Designing a minibinder against phosphinothricin acetyltransferase

A phenylalanine on a loop of phosphinothricin acetyltransferase offered an aromatic ring for a binder to pack against. The site also took in a second loop and a helix bearing small, nonpolar and charged side chains. The binder was a helical miniprotein of 67 residues. All structures and binding effects here were predicted from modelled interfaces, and none was measured.

Target sequence: MNIRSSRLDDLERIQAIYAHHVLTGAASFEEVPPSLEELARRRDDVLARGMPYIVAEMGGRVIGYAYTGPYRLRTAYRYSVEDSIYLDPDCMGRGAGRALLSTVIDRCEEAGCRQMIAVIGDSANASSIGLHRSLGFEPAGLLKAVGFKFGRWVDSVLMQRPLGNGEASPPDGH

Starting binder: MEEDFDEESLRMFEEIKKLNPERYEQYLRIKEFAEKAKSPELKEIAKKAFKELVKQFAEEEKEKAKR

Predicted structure:
Amino acid sequence: MNIRSSRLDDLERIQAIYAHHVLTGAASFEEVPPSLEELARRRDDVLARGMPYIVAEMGGRVIGYAYTGPYRLRTAYRYSVEDSIYLDPDCMGRGAGRALLSTVIDRCEEAGCRQMIAVIGDSANASSIGLHRSLGFEPAGLLKAVGFKFGRWVDSVLMQRPLGNGEASPPDGH
Amino acid sequence: MEEDFDEESLRMFEEIKKLNPERYEQYLRIKEFAEKAKSPELKEIAKKAFKELVKQFAEEEKEKAKR
Repeated sequence: MNIRSSRLDDLERIQAIYAHHVLTGAASFEEVPPSLEELARRRDDVLARGMPYIVAEMGGRVIGYAYTGPYRLRTAYRYSVEDSIYLDPDCMGRGAGRALLSTVIDRCEEAGCRQMIAVIGDSANASSIGLHRSLGFEPAGLLKAVGFKFGRWVDSVLMQRPLGNGEASPPDGH
Repeated sequence: MEEDFDEESLRMFEEIKKLNPERYEQYLRIKEFAEKAKSPELKEIAKKAFKELVKQFAEEEKEKAKR
């Protein structure tokens, strides 16, 4: 299994993986999969911020992807990022999630980020919660019934871990 | 011309319009996404999801009628 930076020709596989999670379950709060053009724009935004957008590849096939973005846009949040990880459902249990999450953690530490937040839909997603816990995330909150998707209310689980020195020192240049 | 959806699913879908217009519009957007998908993989994902969503709605309506 190979973890690498994404390329534009990965987006068709990324779209298929994400479309599964949009259209089934609650891992995404979107209800219609985005177009390739919209996904390309979103990827460009991530890369322009200096944030990772990476893929897991097995046998020349993308089986998962991950990226980070701002947790929130107001300036005081600029050292806090949110991770997003999606796996091909037919390729689960192969360590791709851990490899992807470990890599975005490392990349965001190198970029000077100080906190990483996971926003996990829903509270029944034990696989995602367990993955994040295994890499040092701790529960930070439960937002009950904040989504309504395909006829049911969906919770958001918040998890958080420090990056680098965390809160122990100000960021460089402060 | 190949049909993307079976007749039963389409009949159940059209019944949603009367019962829950918001859900109908949501599922309509998914149906249109499936029809326009170029990738065979993406088309299959979307078609299967549409069929399951329509079926789940019908099951929900049956449970409501029992109350």

That phenylalanine was the target's F150. The binder's second helix lay against it, the target's L23 and its E31 to P33 loop. The third helix ran along the target's Q15, A16, A19 and L23, with binder E41 pairing with target R13 and R61, and binder L53 reaching F150.

Round 1 made the replacements R29->W/S39->Y/L53->W. Binder R29 had rested on target V32 and L53 on F150, while S39, in a loop, had no steady partner. With these built in, the target was predicted to find the binder a far looser partner. No reliable pose emerged, perhaps because three large rings were too much to accommodate.

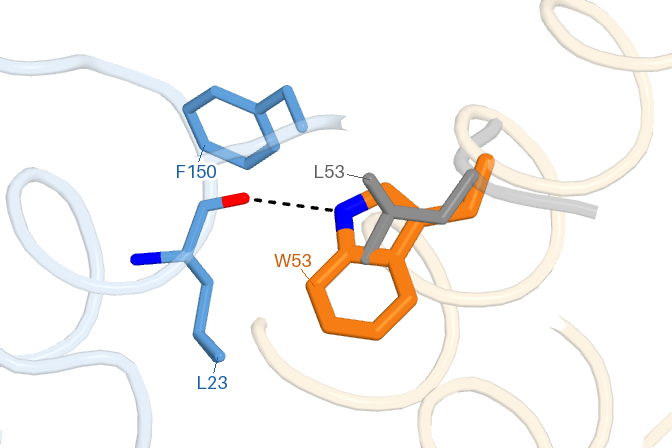
Binder L53->W near target L23 and F150, with the old side chain gray, the new one orange and target residues blue. Throughout, dashed lines are the polar contacts of just the one model drawn; the text counts only contacts that most of the models share.

Round 2 tried R23->K/L42->K/A49->Q. Binder R23 had grazed target F150 and G151, L42 had packed against Q15, and A49 against L23. The predicted effect was strongly unfavorable for binding, and the complex could not be placed with confidence. Longer polar side chains at 42 and 49 may have spoiled the third helix's close fit.

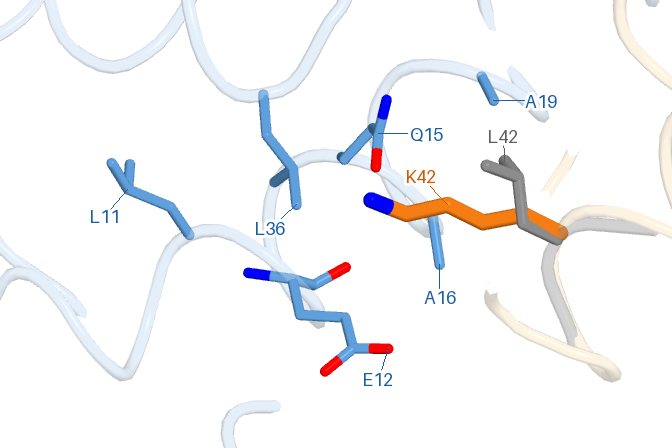
Binder L42->K, laid onto the earlier pose, near target E12, Q15, A16 and A19.

Round 3 introduced Q26->Y/K47->L. Binder Q26 had hydrogen-bonded to target E31 and leaned on F150, whereas K47 had no lasting contact. Following these replacements, predicted binding was enhanced, and the variant became the current lead. Y26 packed against both E31 and F150, and binder R29 gained a salt bridge to E31, though I30 left F150. The tyrosine may have helped by covering more surface and freeing E31 for the arginine, but an indirect contribution from L47 could not be excluded.

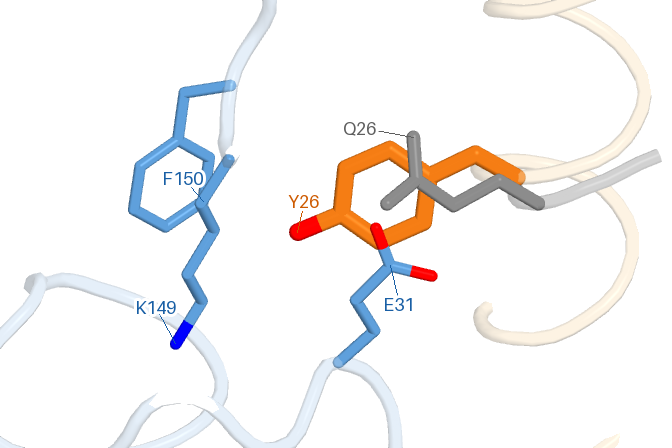
Binder Q26->Y beside target E31, K149 and F150.

Round 4 changed the current lead by Y26->R/F33->L/S39->Y. Binder Y26 had touched target E31 and F150, F33 had covered V32 and P33, and S39 had no regular partner. What followed was a large predicted impairment, with no trustworthy pose. Removing both rings facing the target's loops plausibly cost packing, although Y39 also featured in round 1.

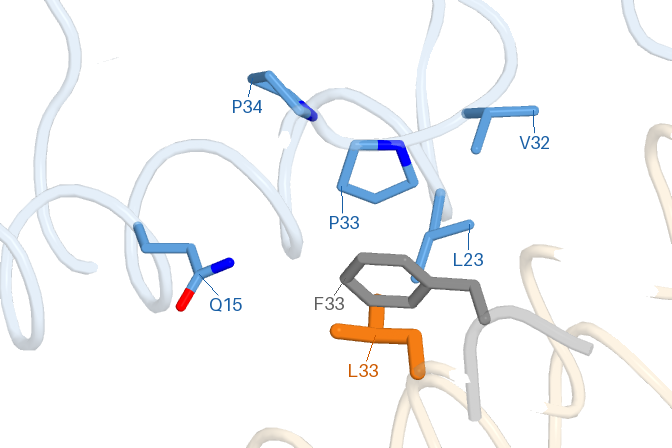
Binder F33->L near target L23, V32, P33 and P34.

Round 5 paired S39->N/L53->K, altering the unengaged loop serine and the leucine on target F150. The modelled interface was much less stable. N39 found no steady partner, while K53 kept F150 and hydrogen-bonded to the backbone of target T24. Binder R29 and F33 both lost V32, suggesting that the new bond came with a costly shift in pose.

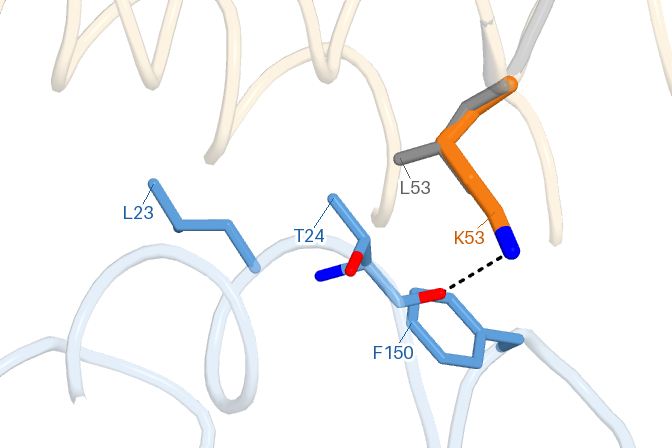
Binder L53->K near target L23, T24 and F150, with the old binder laid onto the new pose.

Round 6 tested Y26->N/F33->M/E41->Y. Binder Y26 and F33 had packed on the target's loops, and E41 had formed salt bridges with R13 and R61 while resting on A16. Predicted affinity stood far below that of the current lead. N26 hydrogen-bonded to E31 and touched V32, M33 kept only P33, and Y41 kept only A16. Binder Q56 gained a bond to the F150 backbone, but R29 lost its pairing with E31. The missing salt bridges were a likely part of the cost.

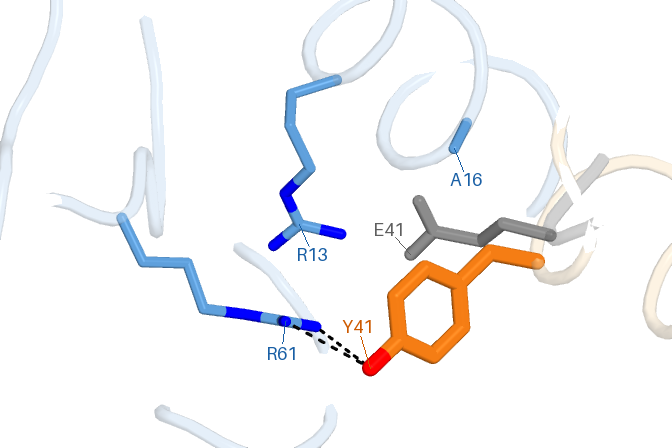
Binder E41->Y beside target R13, A16 and R61.

Round 7 brought R23->Y/R29->H/E41->D. Binder R23 had brushed target F150 and G151, R29 had engaged E31 and V32, and E41 had held the two arginines. The target was expected to find this variant a much looser partner, and no dependable pose was found. Aspartate keeps the charge but has less reach, and histidine is mostly neutral, so both charged attachments may have weakened.

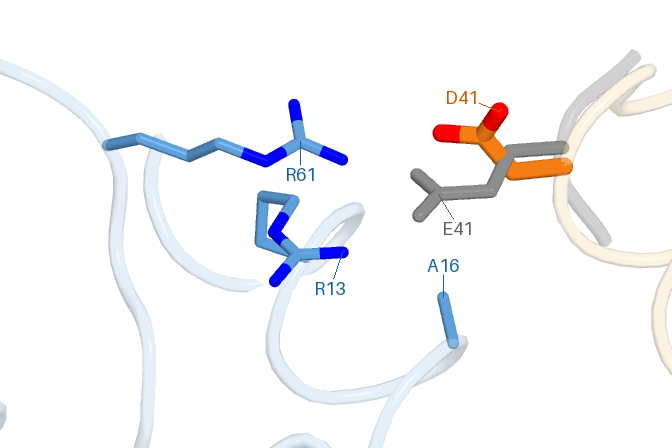
Binder E41->D beside target R13, A16 and R61.

Round 8 combined I30->V/L53->K, at binder residues that had packed on target L23 and F150 respectively. The computed effect on binding was heavily unfavorable. V30 kept L23, and K53 stayed on F150 while bonding to the T24 backbone. Despite new contacts elsewhere, binder R29 and F33 again lost V32, pointing to the same shift as in round 5.

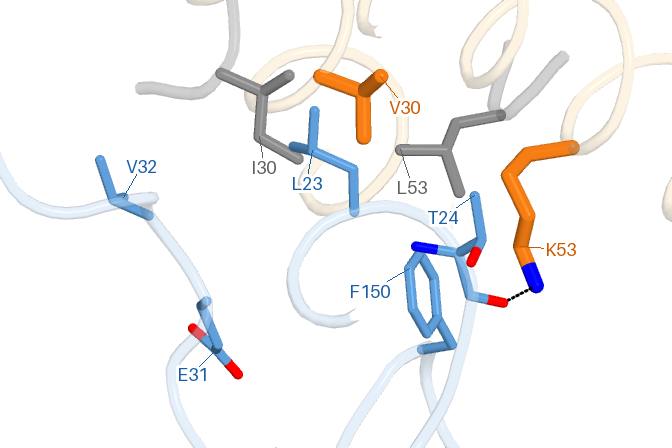
Binder I30->V/L53->K near target L23, T24, E31, V32 and F150.

Round 9 made L53->K/K62->R. Binder L53 had lain on target F150, and K62 had no steady contact. Predicted binding was greatly reduced. R62 remained unengaged, K53 bonded to the T24 backbone, and the contacts with V32 disappeared once more. As the shared replacement in rounds 5, 8 and 9, the lysine was the likely cause in this lead.

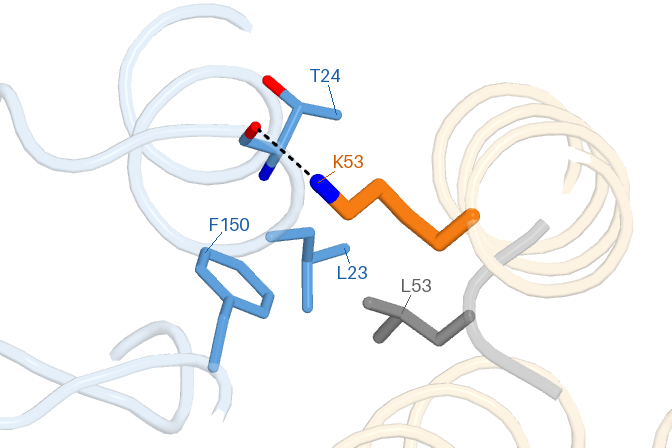
Binder L53->K beside target L23, T24 and F150.

Round 10 applied Y26->I/S39->N/V54->L. Binder Y26 had packed on target E31 and F150, while neither S39 nor V54 had a regular partner. The result was a predicted enhancement, and this variant became the current lead. I26 packed on E31 alone, N39 grazed E12, and L54 made no lasting contact. Binder Y27 and I30 now reached F150, and R23 hydrogen-bonded to its backbone, although the R29 salt bridge and F33's contact with V32 were lost. The smaller residue at 26 may have let its neighbors close around F150, but the three replacements were not separated.

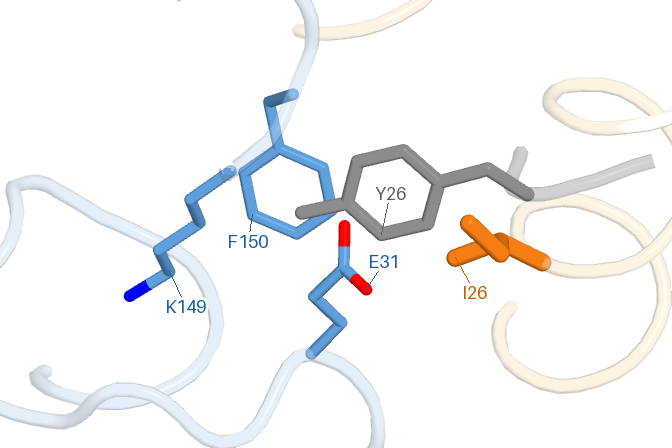
Binder Y26->I beside target E31, K149 and F150.

Round 11 tried D6->S/A46->V/L53->K. Binder D6 had no steady contact, A46 had barely reached target L23, and L53 had sat on F150. The modelled interface was about as stable as before, and the current lead was kept. S6 stayed unengaged, V46 packed on L23, and K53 touched L23 and F150, this time bonding to the L23 backbone. Binder R23 and Q56 lost the hydrogen bonds they had made to the F150 backbone. Added packing on L23 may have offset that, or this lead may simply have tolerated lysine better.

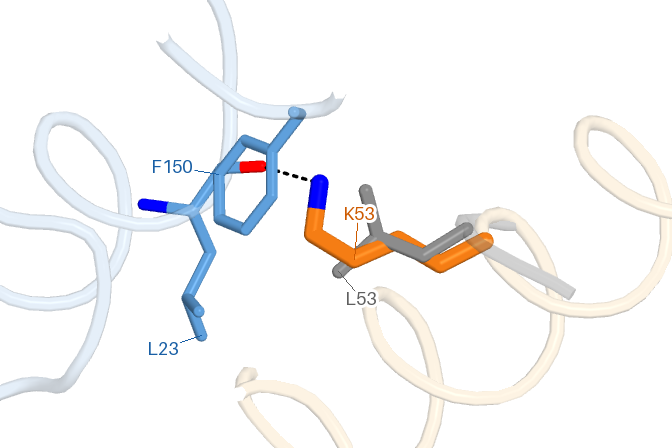
Binder L53->K beside target L23 and F150.

Round 12 introduced I30->V/F33->T. Binder I30 had spanned target L23, V32 and F150, and F33 had rested on P33. Expected affinity fell below that of the current lead. T33 kept P33, but V30 reached only L23, and binder R23 lost its bond to F150. New hydrogen bonds from N39 to target E12 and Q15 apparently could not make up for the thinner packing.

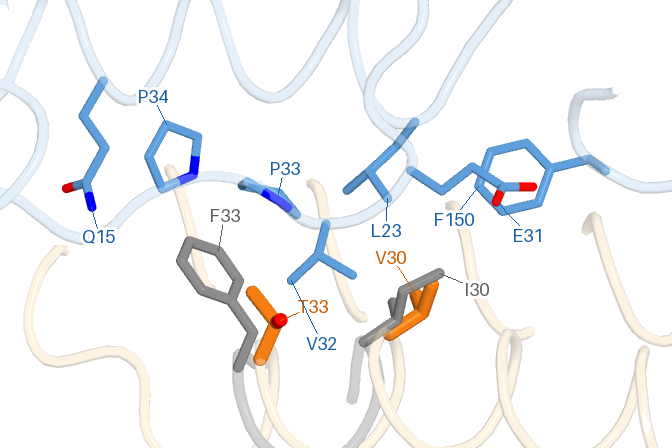
Binder I30->V/F33->T near target L23, V32, P33 and F150.

Round 13 tested R23->Y/E41->K/E60->N. Binder R23 had packed on target F150 and bonded to its backbone, E41 had paired with R13 and R61, and E60 had skimmed F150. The target was predicted to find this a looser partner. Y23 spread over F148, F150 and G151 and bonded to the G151 backbone, while N60 made only glancing contact. K41 merely brushed D90, and binder Q56 lost its bond to F150. The vanished salt bridges probably outweighed any gain from the tyrosine.

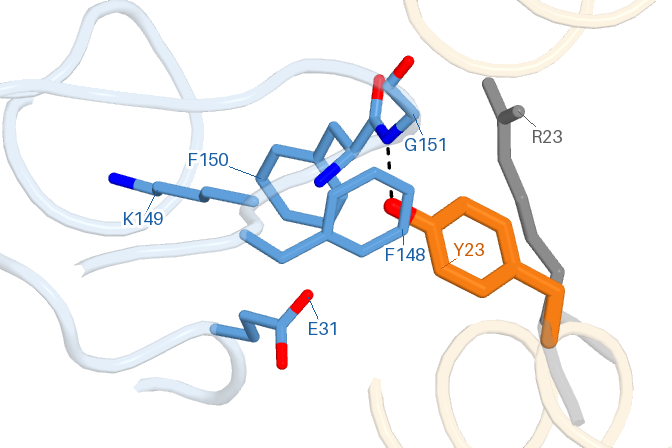
Binder R23->Y near target F148, K149, F150 and G151.

Round 14 paired F33->W/Q56->R. Binder F33 had lain on target P33, and Q56 had hydrogen-bonded to the F150 backbone. The predicted effect was markedly unfavorable. W33 packed on A19 and P33 and bonded to the backbone of P33 and P34, but R56 found no steady partner and binder R23 lost its bond to F150. Gains at one loop seemed to be outweighed by losses at the other.

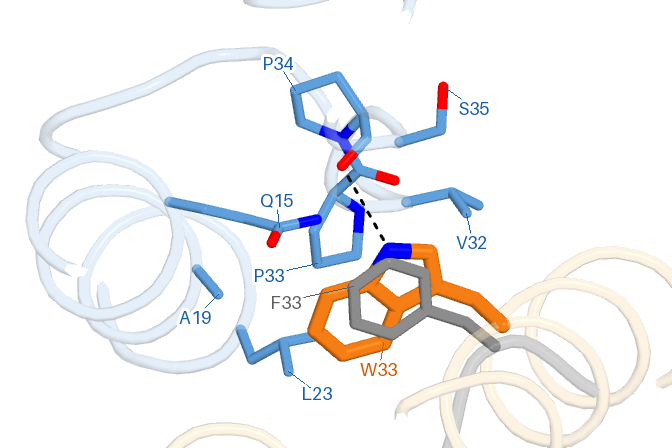
Binder F33->W near target A19, V32, P33 and P34.

Round 15 made E41->L/A46->P. Binder E41 had engaged target R13, R61 and A16, and A46 had just grazed L23. Afterward, computed binding was sharply reduced, with no credible pose. Leucine cannot form salt bridges and proline tends to disrupt a helix, so either could have been responsible.

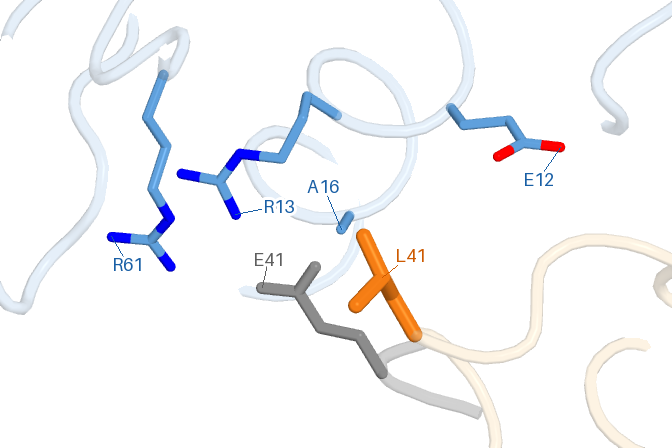
Binder E41->L near target E12, R13, A16 and R61.

Round 16 changed the binder by F33->W/L53->I/Q56->V. F33 had touched target P33, L53 had packed on F150, and Q56 had bonded to its backbone. A large predicted impairment followed. W33 reached A19, V32 and P33, and I53 kept F150, but V56 made no steady contact and binder R23 again lost its bond. As in round 14, a loosened hold on the F150 backbone was a plausible reason.

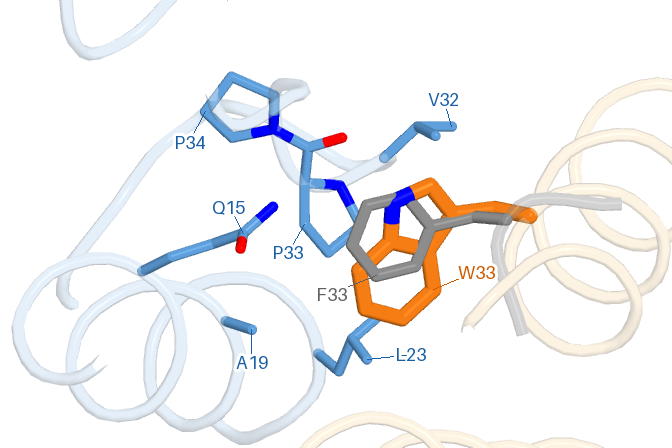
Binder F33->W near target A19, L23, V32 and P33.

Round 17 combined F33->Y/E41->L/L42->I. These binder residues had met target P33, the arginine pair and Q15, respectively. The interface was predicted to be far less stable, and no pose could be trusted. The other two replacements were chemically modest, which, together with round 15, cast suspicion on losing the glutamate.

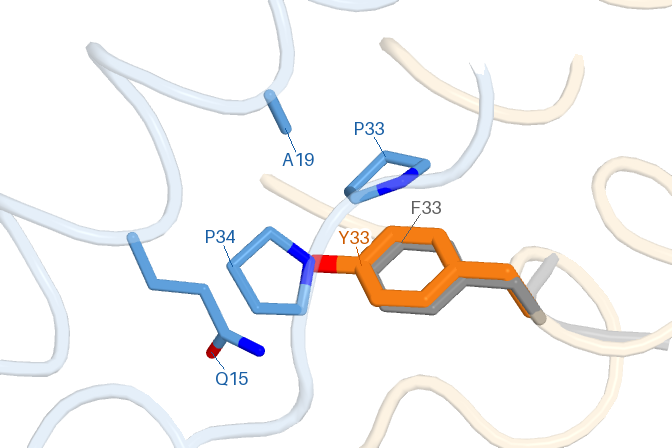
Binder F33->Y, laid onto the earlier pose, near target Q15, A19, P33 and P34.

Round 18 tried I26->V/F33->M/E41->S. Binder I26 had packed on target E31, F33 on P33, and E41 had bridged to R13 and R61. Predicted affinity stood far below that of the current lead. V26 touched E31 and F150 and M33 kept P33, but S41 only brushed A16. With the other packing largely preserved, the lost charge pairing was the likeliest explanation.

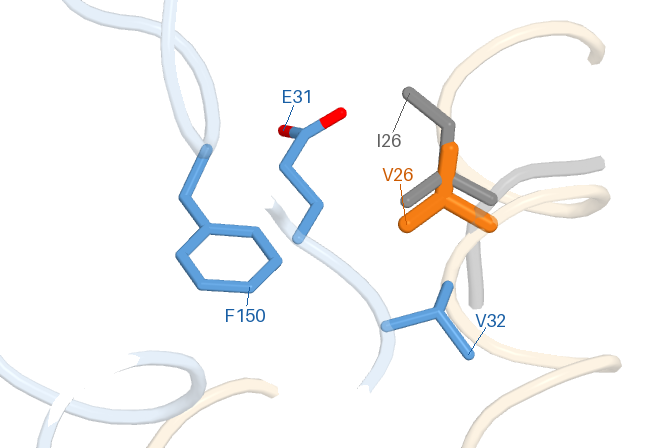
Binder I26->V beside target E31, V32 and F150.

The best design overall came from round 10 and carried Q26->I/S39->N/K47->L/V54->L relative to the start. Its modelled interface was confident, and its predicted binding was far better than the starting binder's.

Final binder: MEEDFDEESLRMFEEIKKLNPERYEIYLRIKEFAEKAKNPELKEIALKAFKELLKQFAEEEKEKAKR

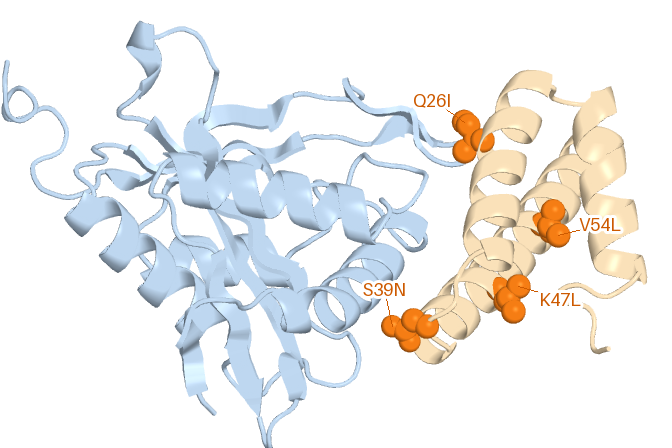
The final complex, with the target pale blue, the binder pale orange and side chains that differ from the start as orange spheres.

The predictions favored a binder that surrounded target F150, with Y27, I30 and L53 against it and R23 and Q56 donating hydrogen bonds to its backbone. They favored isoleucine at binder position 26 against E31, and at 30, where it spanned L23, V32 and F150. Binder R29 on V32 and F33 on P33 covered the neighboring loop, while nonpolar L42, I45 and A49 fitted along the target's helix. At 41 they favored glutamate, with the charge and reach to meet target R13 and R61.

Every variant that replaced binder E41, F33 or Q56 was predicted to bind less well, though always alongside other replacements. The predictions also argued for caution with valine at 30, long polar residues at 42 and 49, proline within the third helix, and lysine at 53, which at best broke even. Extra hydrogen bonds did not rescue designs that gave up the arginine pair or loosened their hold on F150.